# Mutating an antibody Fv against curlin subunit CsgB

Target, curlin subunit CsgB from Alishewanella: MGVAEVSANDASISLAQLLDRHGNSNALVILQRGTVNSADVTQSGLANVAELQQIGMLNEIALQQAGVGNQASVRQVGFGNQANLAQLGNANAISLEQWGGQSFDLTQIGNGIEISIVQY

Starting Fv, with heavy (HC) and light (LC) chains each numbered sequentially: VH: EVQLVQSGAEVKKPGESLKISCQAFGYTFTDHYIEWIRQMPGQGLEWIGLIYPFINQVNYNENFKGQATLSADKSSSTAYLQWSSLKASDTAMYFCARIPDDDYYGLALDYWGQGTMVTVSS VL: DVVMTQTPLSLPVTPGEPASISCTSGQSLKDKSGNNLLHWYLQKPGQSPKLLIYKASNRESGVPDRFSGSGSGTDFTLKISRVEAEDVGVYFCSQLTRKRRTFGQGTKLEIK

Folding the sequences together gives this model.
Amino acid sequence: MGVAEVSANDASISLAQLLDRHGNSNALVILQRGTVNSADVTQSGLANVAELQQIGMLNEIALQQAGVGNQASVRQVGFGNQANLAQLGNANAISLEQWGGQSFDLTQIGNGIEISIVQY
Amino acid sequence: EVQLVQSGAEVKKPGESLKISCQAFGYTFTDHYIEWIRQMPGQGLEWIGLIYPFINQVNYNENFKGQATLSADKSSSTAYLQWSSLKASDTAMYFCARIPDDDYYGLALDYWGQGTMVTVSS
Amino acid sequence: DVVMTQTPLSLPVTPGEPASISCTSGQSLKDKSGNNLLHWYLQKPGQSPKLLIYKASNRESGVPDRFSGSGSGTDFTLKISRVEAEDVGVYFCSQLTRKRRTFGQGTKLEIK
Repeated sequence: MGVAEVSANDASISLAQLLDRHGNSNALVILQRGTVNSADVTQSGLANVAELQQIGMLNEIALQQAGVGNQASVRQVGFGNQANLAQLGNANAISLEQWGGQSFDLTQIGNGIEISIVQY
Repeated sequence: EVQLVQSGAEVKKPGESLKISCQAFGYTFTDHYIEWIRQMPGQGLEWIGLIYPFINQVNYNENFKGQATLSADKSSSTAYLQWSSLKASDTAMYFCARIPDDDYYGLALDYWGQGTMVTVSS
Repeated sequence: DVVMTQTPLSLPVTPGEPASISCTSGQSLKDKSGNNLLHWYLQKPGQSPKLLIYKASNRESGVPDRFSGSGSGTDFTLKISRVEAEDVGVYFCSQLTRKRRTFGQGTKLEIK
């Protein structure tokens, strides 16, 4: 199992701050550069935020956010990175950065869980 | 104009190593991927692997792990294929080819090098 | 691995007659945007392969309009409406996944 080192980062914000920034709306930013990059995102609930960046080719993101105030930041660079992420609950945060050929699967179940991962 | 120029033909003996080059012209080398593909005499095309020079990422065909090594020199815009411990069955034409970093071509190989014939005989 | 199967493997054709080459993949080549990521290459005698058709049906620049590609998902066809002597060579279909690129076996087109 090739799980990269997990560390905290400052990508998380409080539920109150998130609601102040985005109101009740879910927010999604996807920036794709290159070819055949795929992002499959489902946001159910309120004030969930996803910022996704894919640079290269055949990079895949599957993201589910269900609840209130979940935050995801995913950056994939290179060929064939795969991320399968779920945030089920409130105010969960994940920051993931993958550099070529990496795979990462994670389900956050709960509230206020923060995870930051860089894979090389 | 985009062009991939490969090093010249080589005659090798079994057990020797190979290093062939593929120099890129007419585009920003680090923006695109280079694949290596070989063709044994009278046979089809066989993928060896790819390299993304920007982050020096290399992916190999499982059948060639431990034999093939891909590398790139950004300063000379050149990709390399190295092959250790050649056998007679490695006699083939070796090609480099480019995948453009845009969605227009959908992972097609838009430019190919001219090929490098490698003959392995005792 | 995505197995690519071409038929026929040998295709002798009388000049001026049509030709058709089939390529079948072991799994769908359709991406989430609906593009069919299947490409055709022609390797003329003594030359390296050159891109002929990309994304199943798009002709590369400089490719004559007698060449057309069609198909979706797992079944693809390359057609030449009127074969000319310059069309002689080996035709390959191809795809790339996260695992590897695979090619069909090749179809050798020859003039009878």

All structures and binding effects described here were computed rather than measured.

Step 1. In LC D31M + K32L, Asp31 had only grazed target Val36, while Lys32 lay against Ser38 and formed a salt bridge with Asp40. Predicted binding showed a large loss relative to the reference, the best design so far (here the starting Fv). The variant could not be placed reliably on the target, so the missing charge pair was only a plausible cause.

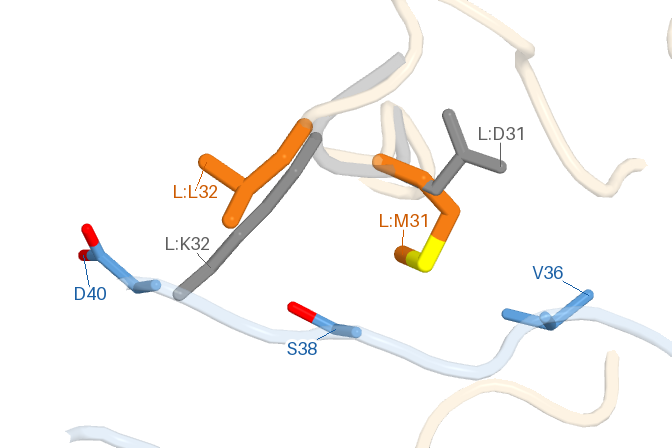
LC D31M + K32L laid onto the earlier pose, with old side chains gray, new ones orange, and target Val36, Ser38 and Asp40 blue. Here and below, any dashes link polar atoms that lie close in one sampled model; a bond that most other predictions lack is treated as absent in the text.

Step 2. LC T97P replaced a CDR-L3 threonine that brushed target Leu58 and Phe79. With it in place, the binder was predicted to underperform the reference. Proline made only marginal contact with Leu58, and LC Leu37 and Arg98 lost their packing against target Val36 and Gly80, respectively. Its rigid backbone may have shifted the loop.

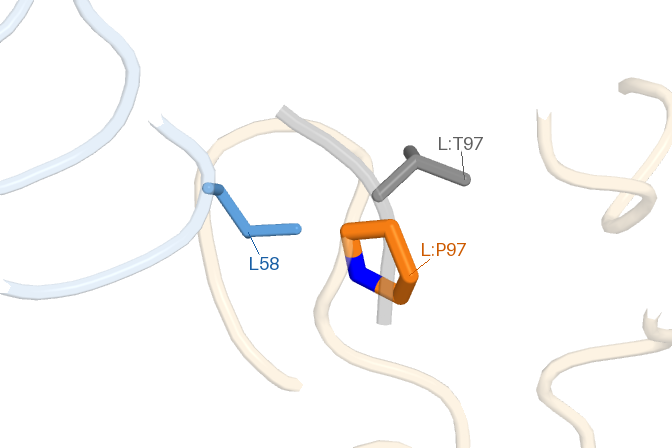
LC T97P beside target Leu58.

Step 3. LC L96V + R98K changed a leucine resting on target Leu58 and Phe79 and an arginine hydrogen-bonded to Gln82, Ser103 and the Gly80 backbone. Here the mutations lowered predicted binding. Lys98 gained a salt bridge to target Glu60 but kept only the Gln82 hydrogen bond, and the shorter Val96 no longer reached Leu58. The new charge pair apparently did not repay those losses.

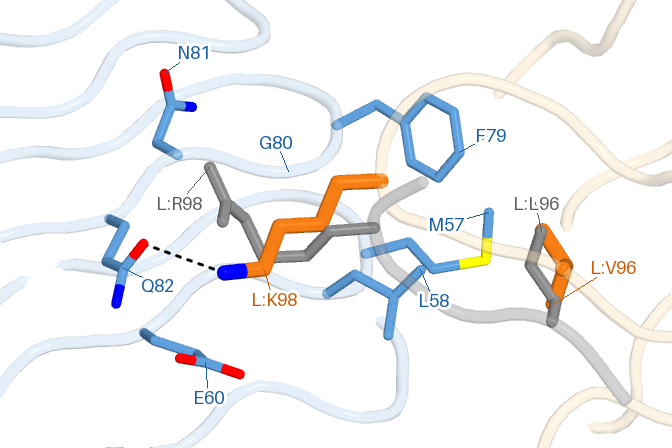
LC L96V + R98K near target Leu58, Glu60, Phe79 and Gln82.

Step 4. HC Q57E + LC R98N altered the same arginine and a CDR-H2 glutamine that touched target Phe79 and Gly100 and bonded to the Phe79 backbone. The modelled affinity roughly equalled that of the reference, and neither mutation was kept. Glu57 retained a backbone bond, whereas Asn98 merely touched target Gly80. Either the arginine's hydrogen bonds mattered little, or gains such as a salt bridge from HC Asp31 to target Arg33 compensated.

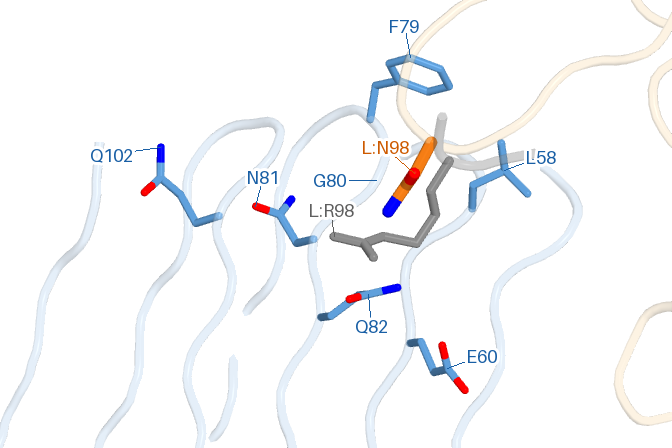
LC R98N near target Glu60, Gly80 and Gln82.

Step 5. HC Y33F + I99V involved two residues contacting target Met57, with the tyrosine also touching Phe79 and bonding to the Gly78 backbone. Predicted affinity improved, and this variant became the reference. Phe33 lay across target Gly56, Met57, Gly78 and Phe79, while Val99 still reached Met57. A plain aromatic ring probably suited this nonpolar patch, although neither mutation was tested alone.

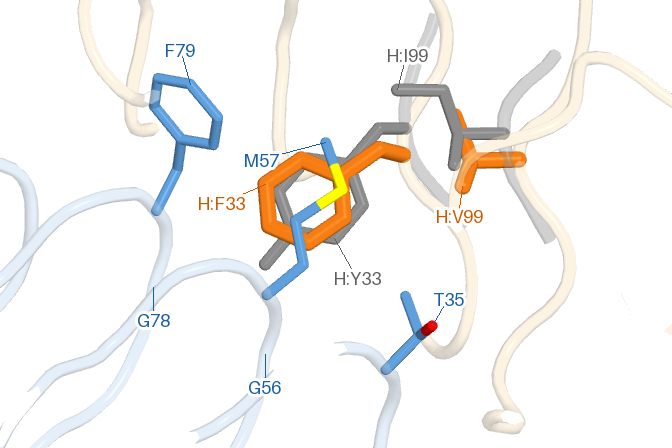
HC Y33F + I99V with target Gly56, Met57, Gly78 and Phe79.

Step 6. LC T97Y revisited the threonine at the fringe of target Leu58 and Phe79. The computed result was a gain in binding over the reference, and the mutation was carried forward. Tyr97 packed against target Val36 and Leu58, while LC Lys99 picked up Leu58 and a salt bridge to Glu60. The larger ring likely filled hydrophobic space that threonine had left open.

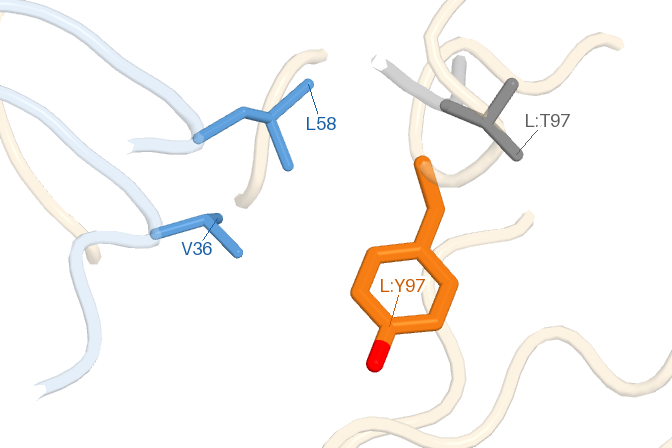
LC T97Y with target Val36 and Leu58.

Step 7. HC D101G + LC L96I replaced a CDR-H3 aspartate bonded to the target Gly34 backbone and a leucine that now sat on Met57 and Phe79. With both in place, the binder fell short of the reference in the prediction. Gly101 scarcely reached target Gly34, and Ile96 kept only Phe79. As with valine in step 3, a beta-branched residue at LC 96 may have fitted poorly, though both cases included a second mutation.

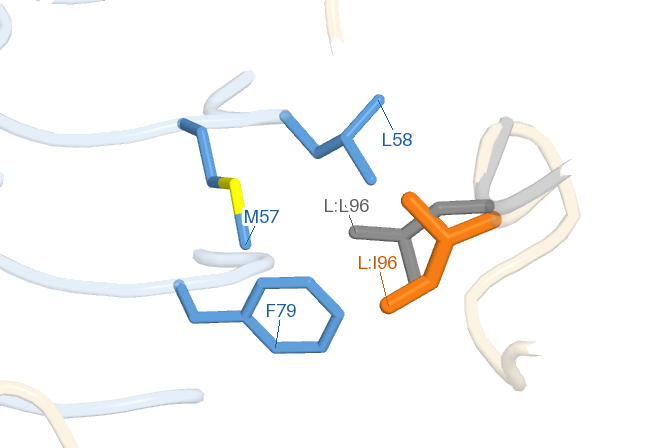
LC L96I with target Met57, Leu58 and Phe79.

Step 8. LC L37F enlarged a CDR-L1 leucine that leaned on target Val36. Here the mutation sharply lowered predicted binding. Phe37 still touched Val36, but HC Asp102 and Leu107 lost contacts with target Thr35, and LC Lys99 came off Leu58. The bulkier ring may have pushed neighbouring loops out of position.

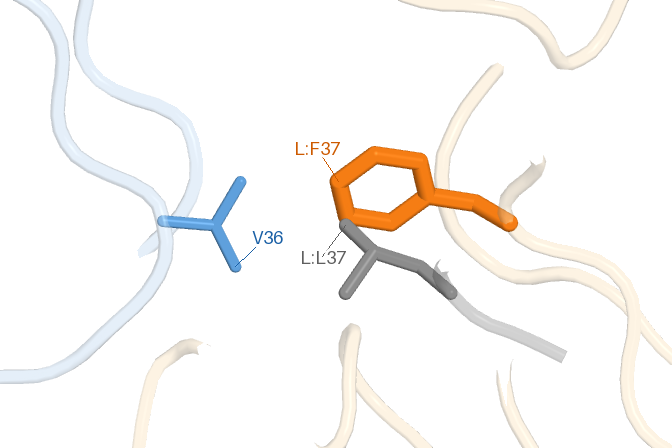
LC L37F beside target Val36.

Step 9. HC L50V + LC L37W changed leucines contacting target Phe79 and Val36, respectively. The expected affinity trailed that of the reference by a wide margin. Both new residues kept those partners, but CDR-H2 lost packing on target Val77 and Gly78 as the heavy chain gained contacts around Arg33 to Thr35. Together with step 8, this suggested too little room for an aromatic at LC 37.

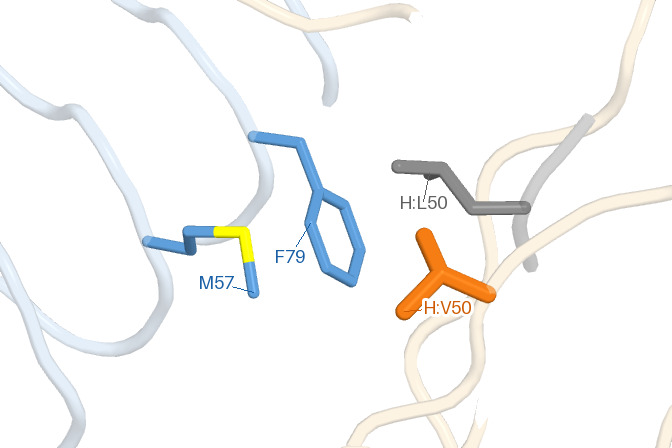
HC L50V with target Met57 and Phe79.

Step 10. HC D101A + LC K99L exchanged the aspartate bonded to target Gly34 and the lysine that touched Leu58 and Phe79 and paired with Glu60. Predicted affinity was essentially unaltered, so the reference stood. Ala101 rested on target Gly34, and Leu99 on Leu58 and Gly80. New nonpolar packing may have balanced the lost polar interactions.

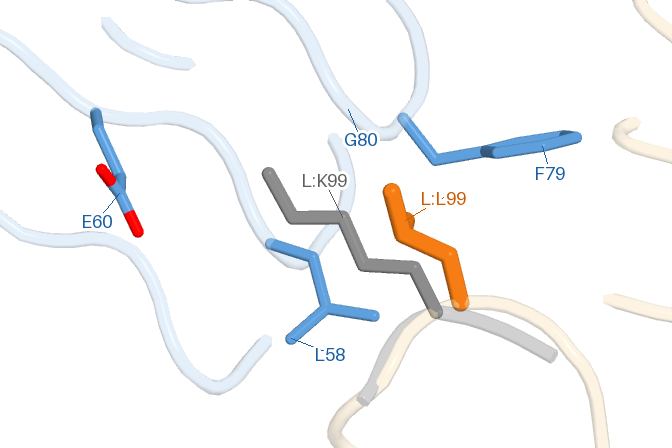
LC K99L with target Leu58, Glu60, Phe79 and Gly80.

Step 11. HC D101L + G106L again replaced that aspartate, along with a glycine just within reach of target Thr35 and Val36. Computed binding came out about level with the reference, which was retained. Leu101 reached target Gly56 and Met57, and Leu106 met Val36. However, HC Phe33 and Tyr52 left target Gly56 and HC Asp103 lost its bond to Thr35, so the added bulk seemed only to trade contacts.

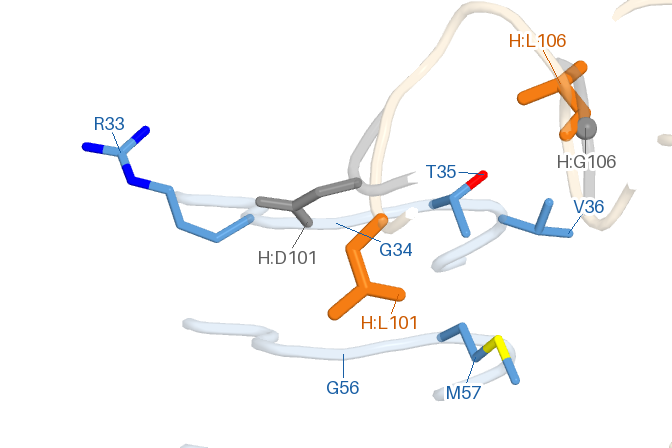
HC D101L + G106L with target Gly34, Thr35, Val36, Gly56 and Met57.

Step 12. HC Y52D + I55V changed a tyrosine covering target Gly56 and Gly78 and an isoleucine set against Val77 and Trp99. With these in place, the binder was predicted to underperform the reference badly. Asp52 hardly met target Gly56, Val55 lost Trp99, and HC Gln57 let go of Phe79. Glycines expose flat backbone that a ring can cover, which a short, charged side chain probably could not do, but the smaller valine may also have contributed.

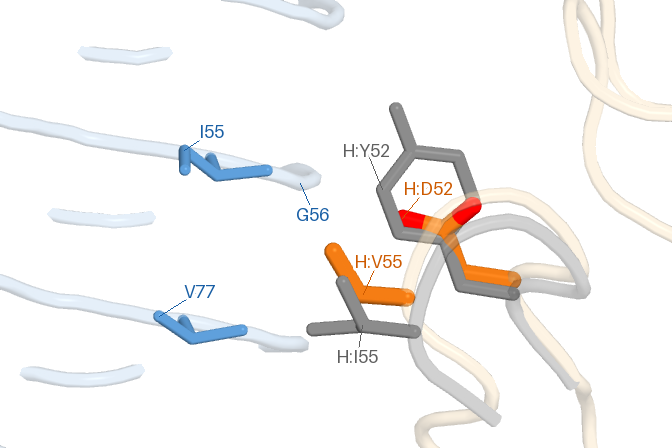
HC Y52D + I55V near target Ile55, Gly56 and Val77, with the old binder laid onto the new pose.

Step 13. HC D103H replaced a CDR-H3 aspartate hydrogen-bonded to target Thr35 and the Val36 backbone. Here the mutation reduced modelled binding. His103 made only a backbone-to-backbone bond with target Gly34, and HC Asp102 and Leu107 also lost hold of Thr35. A compact carboxylate was likely the better acceptor for this loop's hydroxyl and amide groups.

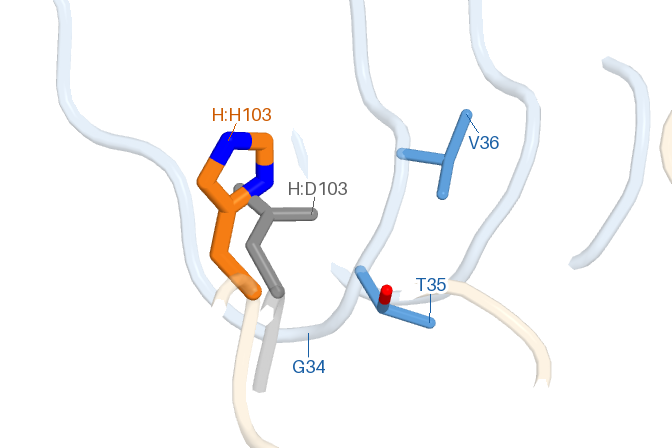
HC D103H with target Gly34, Thr35 and Val36.

Step 14. HC Q57I + D101L replaced residues bonded to the target backbone at Phe79 and Gly34, respectively. The predicted affinity fell far below that of the reference. Ile57 touched target Val77, Gly78 and Phe79 without the hydrogen bond, its CDR-H2 neighbours lost packing, and Leu101 sat by target Gly34 and Thr35. Since D101L had been tolerated in step 11, albeit in another pairing, Q57I was the likelier cause.

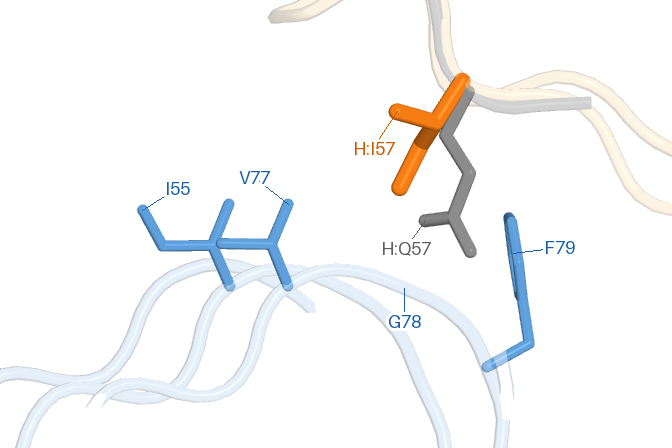
HC Q57I near target Val77, Gly78 and Phe79, with the old binder laid onto the new pose.

Step 15. HC N59D + L107D changed an asparagine next to target Phe79 and a leucine spanning Thr35, Val36, Met57 and Leu58. Predicted affinity improved, making this the new reference. Asp59 stayed on target Phe79, Asp107 kept only Val36, HC Gly106 gained a backbone bond to Thr35, and LC Leu96 regained Leu58. With so much hydrophobic packing given up, the contacts did not readily explain the gain.

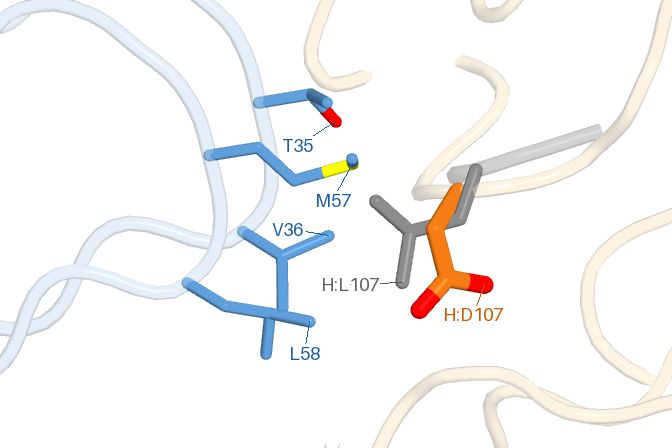
HC L107D with target Thr35, Val36, Met57 and Leu58.

Step 16. HC F33P + Y52F altered two rings, the first on target Gly56, Met57 and Phe79 and the second on Gly56 and Gly78. The result was a predicted loss of binding relative to the reference. Pro33 held only target Met57, whereas Phe52 kept both glycines and added Phe79. That pattern pointed to the missing ring at HC 33, without proving it.

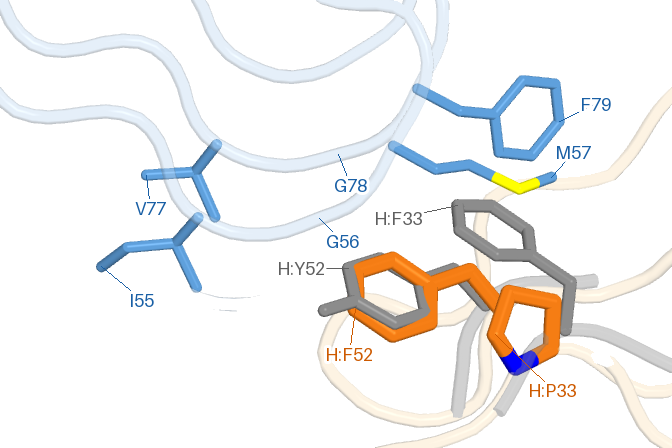
HC F33P + Y52F with target Gly56, Met57, Gly78 and Phe79.

Step 17. LC Y97G replaced the tyrosine lying against target Val36 and Leu58. With glycine there, the binder was expected to bind less well than the reference. Gly97 only skimmed target Leu58 and Phe79, and LC Arg98 took over the Glu60 salt bridge from LC Lys99. This rearrangement apparently could not substitute for the ring's packing, consistent with step 6.

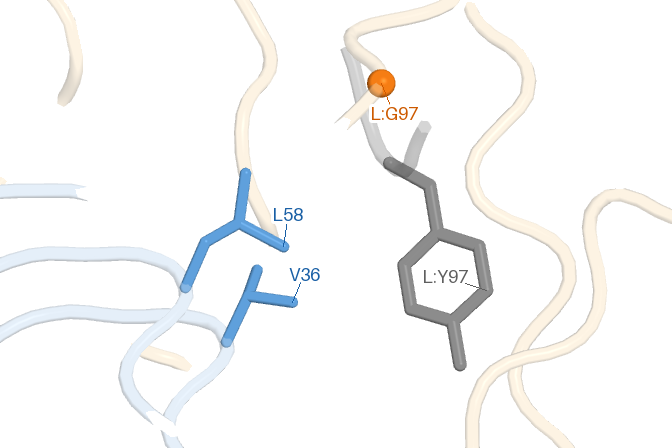
LC Y97G with target Val36 and Leu58.

The best design overall carried HC Y33F + N59D + I99V + L107D and LC T97Y, from steps 5, 6 and 15. It was predicted to bind far better than the start, with a confidently modelled interface.

Final sequence: VH: EVQLVQSGAEVKKPGESLKISCQAFGYTFTDHFIEWIRQMPGQGLEWIGLIYPFINQVDYNENFKGQATLSADKSSSTAYLQWSSLKASDTAMYFCARVPDDDYYGDALDYWGQGTMVTVSS VL: DVVMTQTPLSLPVTPGEPASISCTSGQSLKDKSGNNLLHWYLQKPGQSPKLLIYKASNRESGVPDRFSGSGSGTDFTLKISRVEAEDVGVYFCSQLYRKRRTFGQGTKLEIK

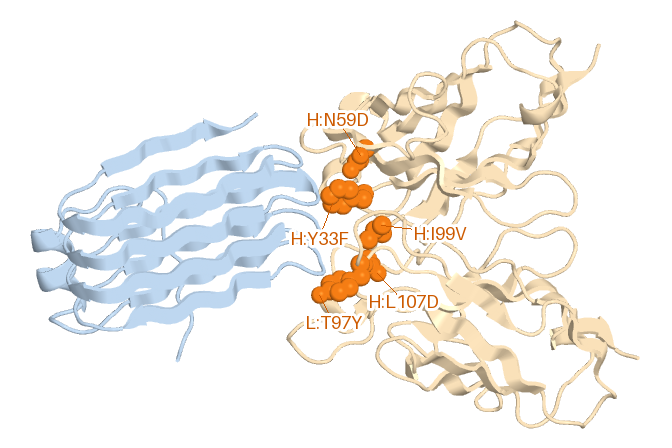
The final complex, with the target pale blue, the binder pale orange, and side chains that differ from the start as orange spheres.

The predictions favored a binder that covered the target's hydrophobic Val36, Met57, Leu58 and Phe79 and the adjoining glycines. Aromatic rings at HC 33, HC 52 and LC 97 did much of this, with the cleanest evidence for LC Tyr97. Around them, the preferred design had leucine at LC 37, LC 96 and HC 50, valine at HC 99, and HC Ile55 reaching target Val77 and Trp99.

They also favored polar side chains where the target offered backbone: aspartate at HC 103 for the Thr35 and Val36 loop, and a hydrogen-bonding residue at HC 57 for Phe79. Aspartates at HC 59 and 107 were favored as a pair, while HC 101, LC 98 and LC 99 tolerated change in some combinations.

The models argued against aromatic bulk at LC 37, proline or glycine at LC 97, and histidine at HC 103. On evidence from paired mutations only, they also disfavored removing the rings at HC 33 or 52, beta-branching at LC 96 or HC 57, and giving up the salt bridge from LC Lys32 to target Asp40.